Mutations in a minibinder designed against a Streptomyces phage tail protein

The target is a phage tail protein from Streptomyces, or possibly one domain of it.

Target sequence: MMLPDAVTTDFDPAMWDDRQLQRDIDRYITRQARPMRPDVFAVILDRTAPEQLPAIVWHAWRRRVVPTDTIGEHLGMAFAHCARPGELLTQQRWLTLFGAVGFRIDGEPADRPDKPTRLYRACLPEHTRRMSWTPSLRVAHAYAAGEGHHQPGADRIYTTTVQPQHVLAINDAVLANPDETEWIVDPRHLDIHQHEGNPS

Starting binder sequence: MTPEEREALEERFERAKRISDALRNLVAGRPIGSGGDGEFSPEDRAEVESARSLPPAEQVAARLAFLALAKRAKRLLR

Predicted structure:
Amino acid sequence: MMLPDAVTTDFDPAMWDDRQLQRDIDRYITRQARPMRPDVFAVILDRTAPEQLPAIVWHAWRRRVVPTDTIGEHLGMAFAHCARPGELLTQQRWLTLFGAVGFRIDGEPADRPDKPTRLYRACLPEHTRRMSWTPSLRVAHAYAAGEGHHQPGADRIYTTTVQPQHVLAINDAVLANPDETEWIVDPRHLDIHQHEGNPS
Amino acid sequence: MTPEEREALEERFERAKRISDALRNLVAGRPIGSGGDGEFSPEDRAEVESARSLPPAEQVAARLAFLALAKRAKRLLR
């Protein structure tokens, strides 16, 4: 027999807003004595500025505020919706989170791709060993041309063939642009090359 | 899959995603129509507006349900 879920607080998600974020983190995430309901967690995430999502997800997982499956439902979106996810959490923390929740597509448990896959990334040369890649060369060309708030000078395309065990998550339907697909990978083992045909 | 079937799935995906995104804006207190003009049918706008009277957790549940429809349509398009 499982114990009932921990006593829920009288936290009213209608009262959540970003200006109270630090106080609510302290009260419900950092100093928790009680689990938070997954539906309350979802409201918090929907009402939080994108730049705060990685911290909330990390601390909620570390402090066991919600089940690991609830973290997994939102982790890909939290990564995708912030402009610079690597500036908001370290790569090791992202790897830890994605490892803990298991492989997911759009936050849903799924099987990893079963074959090695060619991926592309438009970025500065010093940013090739990063986690966000796309299987679409067309999308990579669009990024290299400056779409999607791309960094100045990041006009080169890099390519790698990722092994299935290094694919951590796929974001597809959760992305704002329906033509895009994001593959989140463990970049530590990638064999990365500049893509031929780049004008650089 | 026939071209007609593909077009129907694409429309199902686009409708479900649009409603899901609008519901997310509603939960956050943002305008539901952030985007181009004429993206919502009157029926779809009424669907989203009807959720305004729900508690926030139920608004989020509705958003996730429409996102799930979008995910299913997207998988079938592959």

All structures and effects reported here come from a structural model and are predictions that no experiment has verified.

1. The variant combines Val27Leu in binder helix 1 with Arg63Leu in helix 3. Val27 rests against target Asp46 and Arg47, with a backbone hydrogen bond to the latter, while Arg63 forms a salt bridge with Asp46. The variant is expected to be a much weaker binder than its parent, the starting design, and cannot be placed reliably on the target. Removing a charge partner of Asp46 is a plausible cause, although the larger side chain at 27 may contribute.

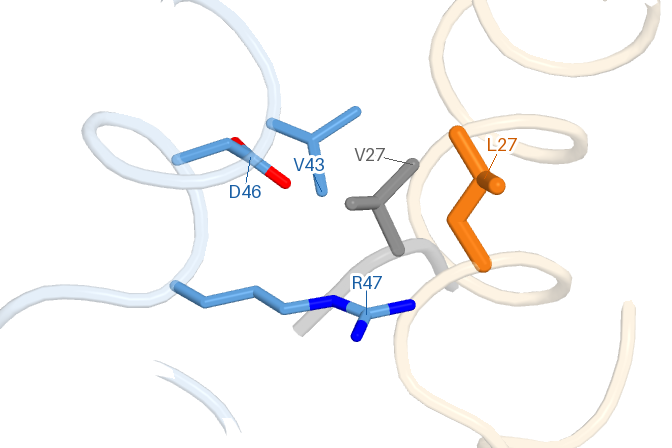
Val27Leu beside target Val43, Asp46 and Arg47, with the old side chain in gray, the new one in orange and target residues in blue. Dashes in these pictures mark polar contacts in a single prediction; the description keeps to bonds found in a majority of the models.

2. Lys71Asn replaces a helix 3 lysine that touches target Asp106 and Ala173, hydrogen-bonds to the Asp106 backbone and pairs with Glu108. The mutation is predicted to be strongly deleterious, leaving the binding mode uncertain. Asparagine is short and neutral, so it probably cannot reach or complement this acidic loop.

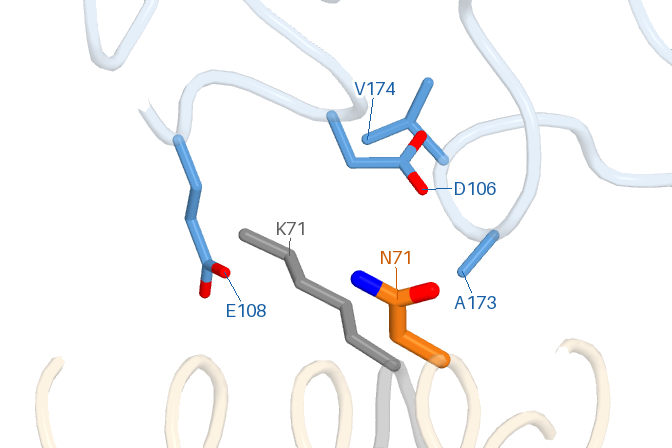
Lys71Asn with target Asp106, Glu108, Ala173 and Val174.

3. Lys71Arg is paired with Lys74Met. Lys71 engages target Asp106 and Glu108, and Lys74, a helical turn away, makes a salt bridge with target Asp172 and a hydrogen bond to the Pro178 backbone. The predicted effect is large and negative, and no dependable complex emerges. Methionine can make neither polar interaction, and arginine, though still positive, may not fit where lysine does.

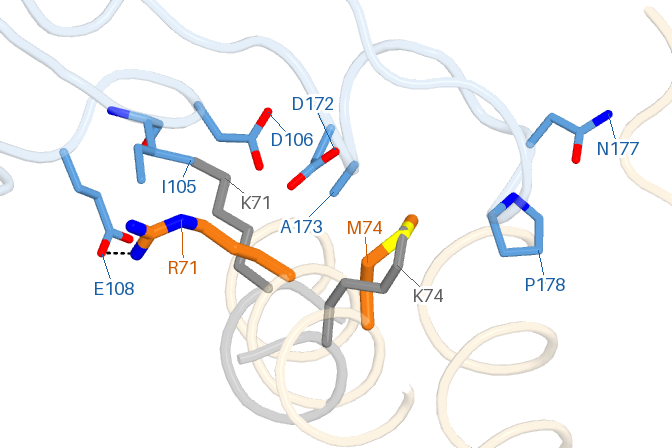
Lys71Arg and Lys74Met near target Asp106, Glu108, Asp172 and Pro178.

4. Lys71Arg now accompanies Lys74His, replacing the same two partners of the target's acidic loops. This variant is also expected to be a far weaker binder, with no well-defined position on the target. Histidine is shorter than lysine and mostly uncharged, making it a poor partner for target Asp172. Because both variants contain Arg71, however, the loss cannot be assigned to position 74.

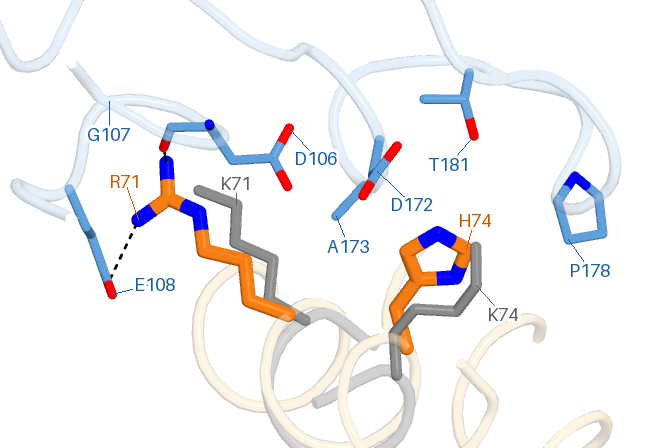
Lys71Arg and Lys74His near target Asp106, Glu108, Asp172 and Pro178.

5. Arg24Ile alters a helix 1 residue that forms a salt bridge with target Asp46 and lies against His81, to which it hydrogen-bonds. It is predicted to be highly deleterious, and the model no longer settles on an interface. A short, branched hydrocarbon presumably cannot stand in for arginine's reach and charge.

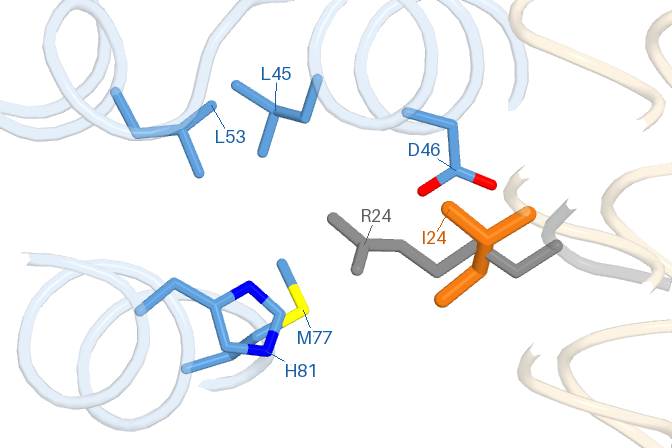
Arg24Ile with target Leu45, Asp46, Met77 and His81.

6. Phe13Asp changes the helix 1 ring that lies against target Ala173 and Pro178. The predicted effect is strongly negative, with the binder's placement unresolved. Aspartate likely gives up nonpolar contact while bringing negative charge to a loop that already carries several acidic residues.

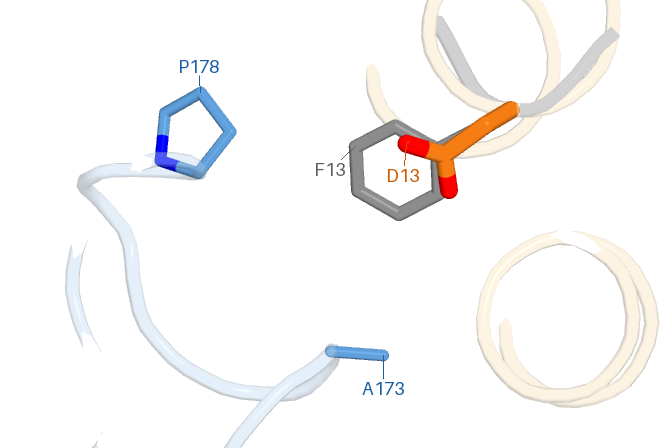
Phe13Asp, with the variant superimposed on the parent's pose, beside target Ala173 and Pro178.

7. Lys17Pro is combined with Arg24Ile. Lys17, in helix 1, touches target Val174 and hydrogen-bonds to the Leu175 backbone, while Arg24 engages target Asp46 and His81. A much weaker binder is expected, and no trustworthy complex is obtained. Proline tends to disrupt helices, but Arg24Ile alone already has such an effect, so little is learned about position 17. The starting design remains the parent.

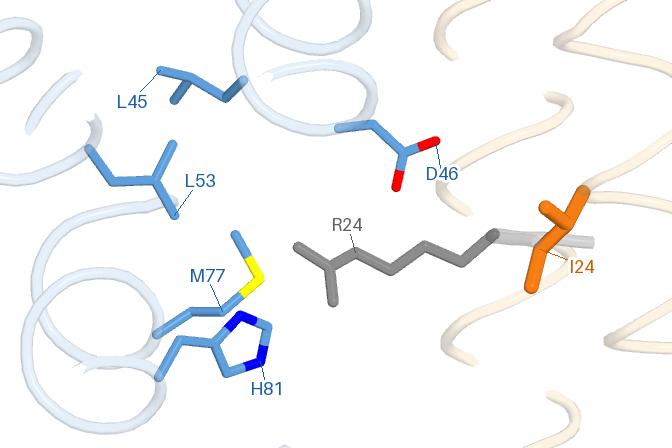
Arg24Ile, one of this variant's mutations, with target Asp46, Met77 and His81.

8. Leu67Met replaces a helix 3 residue that only grazes target Ala173 and Val174. The mutation is predicted to be beneficial, and the variant becomes the parent. Methionine makes the same marginal contacts, and binder Pro56 loses its contact with target Ala14. The contacts do not explain the gain, though a flexible, unbranched chain may sit more easily against the loop.

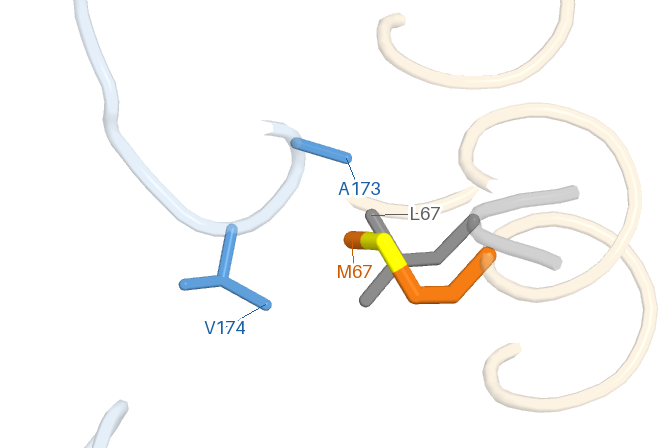
Leu67Met beside target Ala173 and Val174.

9. Val27Ile adds a carbon to the side chain that meets target Asp46 and Arg47. The predicted effect is negative, and Val27 stays. Isoleucine keeps the Asp46 contact but loses both the contact and the backbone hydrogen bond with Arg47, while binder Pro56 parts from target Val43. The site seems to have little spare room, which would also fit the result with leucine in variant 1.

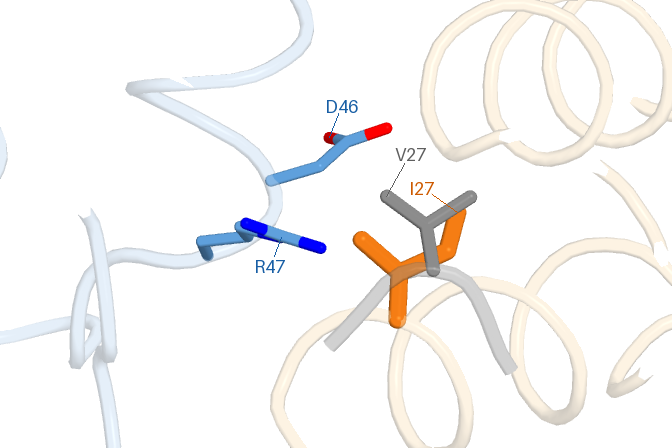
Val27Ile beside target Asp46 and Arg47.

10. Arg63His changes only the helix 3 arginine that lies against target Asp46 and pairs with its charge. The variant is expected to be a much weaker binder and has no reliable docked position, so it is set aside. Histidine, like leucine earlier, probably lacks the length and steady positive charge that Asp46 calls for.

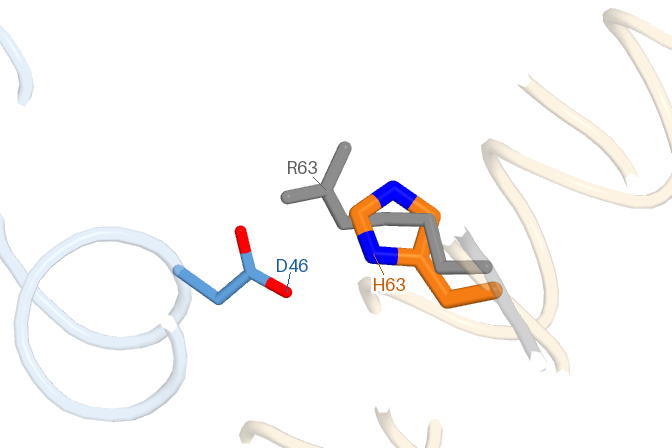
Arg63His beside target Asp46.

11. Lys17Arg is introduced with Ala73Val. Lys17 contacts target Val174 and the Leu175 backbone, whereas Ala73, in helix 3, has no consistent contact with the target. The pair is predicted to be beneficial, and both mutations are carried forward. Arg17 hydrogen-bonds to the backbones of target Ala173, Val174 and Leu175 and touches Ala176, while Val73 stays out of the interface. Binder Phe13 and Glu14 gain contacts with target Ala176 and Pro178, respectively, although binder Glu10 now sits near the like-charged target Asp179. Arginine's multiple hydrogen-bond donors plausibly suit the loop's carbonyls, but its contribution is not isolated from that of Val73.

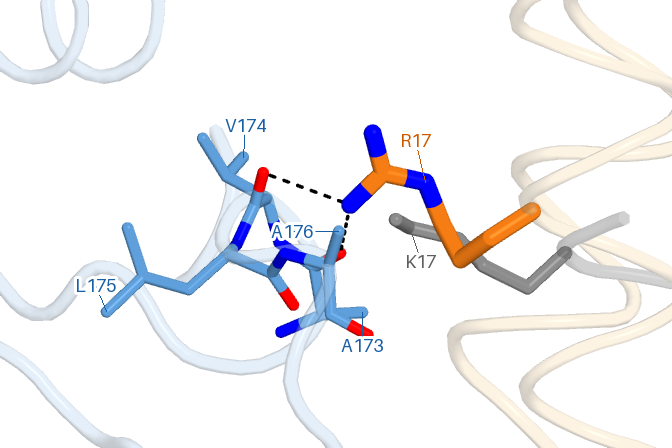
Lys17Arg with target Ala173, Val174, Leu175 and Ala176.

12. Arg24Leu is combined with Arg30Ala. In the current parent, Arg24 lies against target Asp46 and forms a salt bridge with it, while Arg30, in a binder loop, makes no lasting target contact. The predicted effect is severely negative, the docking becomes uncertain, and the parent is kept. Given the result with isoleucine at 24, the lost salt bridge is the likelier cause.

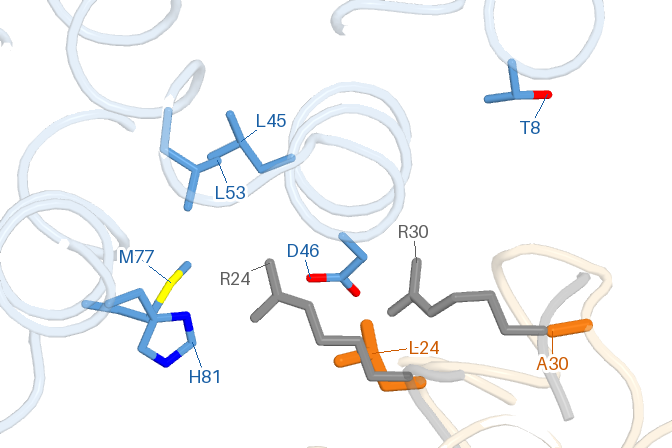
Arg24Leu and Arg30Ala, with target Thr8, Asp46, Met77 and His81.

13. The variant carries Glu14Arg and Ala57Leu. Glu14, in helix 1, touches target Pro178, and Ala57, in helix 3, just brushes target Asp39 and Val43. It is expected to be a stronger binder and becomes the parent. Arg14 keeps the Pro178 contact, and Leu57 settles against Asp39, Val40 and Val43. Fuller coverage of this target helix and removal of a negative charge near the acidic loop could each help, but their effects are not separated.

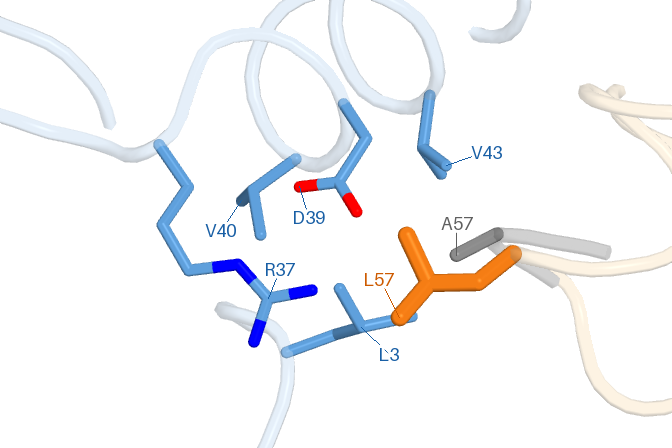
Ala57Leu with target Asp39, Val40 and Val43.

14. Glu10Pro and Ala28Leu both lie in helix 1. Glu10 touches target Pro178 close to Asp179, and Ala28 is at the fringe of target Asp46 and Arg47. Together they are predicted to be deleterious, and neither is kept. Pro10 removes the like-charge pairing but scarcely reaches Pro178, while Leu28 contacts target Arg47 and Thr48. Binder Arg24 gains a hydrogen bond to the Thr48 backbone but no longer nestles against Asp46, and binder Leu57 loses target Val40. Proline may strain the helix, or leucine may shift the binder on the target.

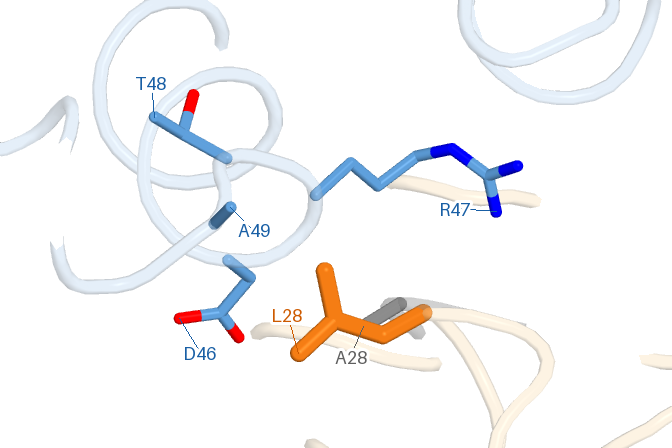
Ala28Leu, with the parent superimposed on the variant's pose, beside target Asp46, Arg47, Thr48 and Ala49.

15. Arg14Met and Leu57Gln replace the residues that contact target Pro178 and the Asp39, Val40 and Val43 patch, respectively. The combination is predicted to be neutral, so the parent stands. Met14 still touches Pro178, but Gln57 retains only Asp39. Unless the mutations offset each other, neither a positive charge at 14 nor contact with the valines from 57 appears essential, which cautions against crediting either for the gain in variant 13.

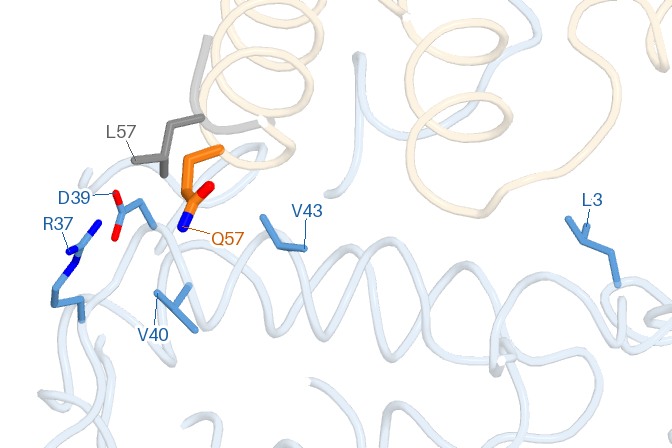
Leu57Gln with target Asp39, Val40 and Val43.

16. Arg17Lys is paired with Val60Ala. Arg17 hydrogen-bonds along the target backbone from Ala173 to Leu175, and Val60, in helix 3, sits against target Ala42 and Val43. A weaker binder is expected, and the variant is dropped. Lys17 touches Val174 and Ala176 but hydrogen-bonds only to Val174. Ala60 makes only glancing contact with Val43 and Asp46, and binder Pro56 loses Val43. Reduced hydrogen bonding, looser nonpolar packing or both may be responsible.

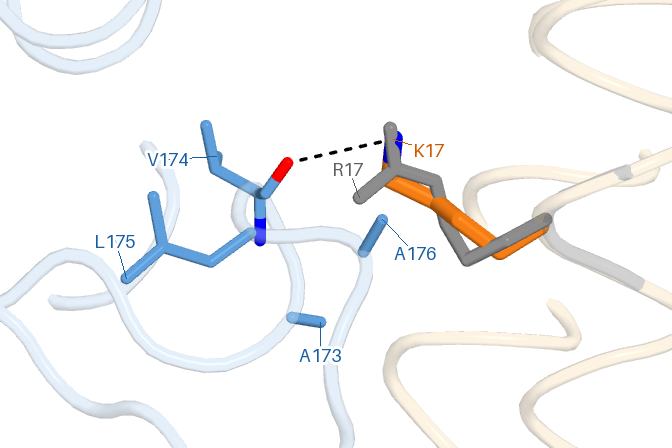
Arg17Lys with target Ala173, Val174, Leu175 and Ala176.

17. Ala28Lys lengthens a side chain that lightly touches target Asp46 and Arg47. The predicted effect is negligible, and the parent is retained. Lys28 contacts both residues without forming a salt bridge, while binder Pro56 loses target Val43. The added contact may simply balance the lost one.

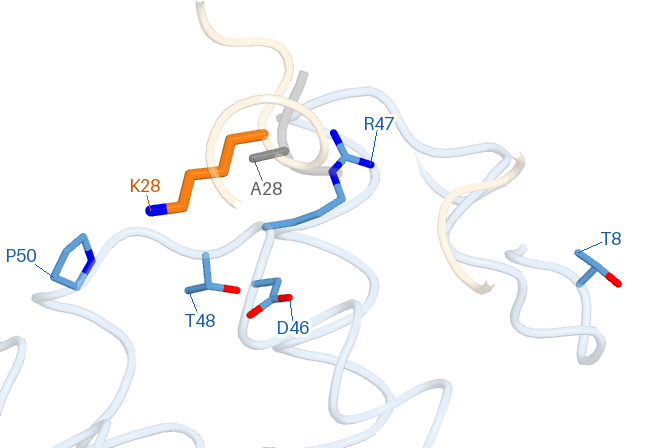
Ala28Lys with target Asp46, Arg47, Thr48 and Pro50.

The best design is variant 13, which carries Glu14Arg, Lys17Arg, Ala57Leu, Leu67Met and Ala73Val. It is expected to be a much stronger binder than the starting design, and its interface is modelled with confidence.

Final binder sequence: MTPEEREALEERFRRARRISDALRNLVAGRPIGSGGDGEFSPEDRAEVESARSLPPLEQVAARLAFMALAKRVKRLLR

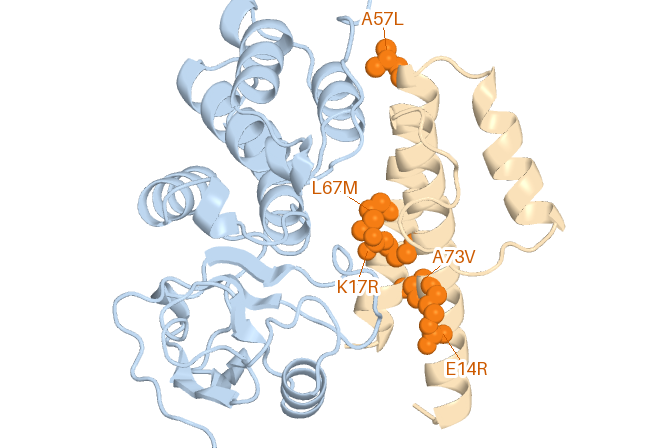
The whole final complex, with the target in pale blue, the binder in pale orange and side chains that differ from the start as orange spheres.

Against this target, the predictions favor long, positively charged side chains facing the acidic residues. Binder Arg24 and Arg63 pair with target Asp46, and Lys71 reaches target Asp106 and Glu108. Lys74 pairs with target Asp172, though it is never mutated alone. At binder position 17, arginine appears to suit the backbone of target Ala173 to Leu175.

The favored nonpolar contacts are binder Phe13 and Met67 on the target's Ala173 loop, a compact Val27 beside target Asp46 and Arg47, and probably Val60 on target Ala42 and Val43. Binder positions 14, 28 and 57 seem more permissive. The predictions argue against shorter, neutral residues at 24, 63 and 71, an acidic residue at 13 and extra bulk at 27. Proline within helix 1 is also best avoided, although that evidence comes only from paired mutations.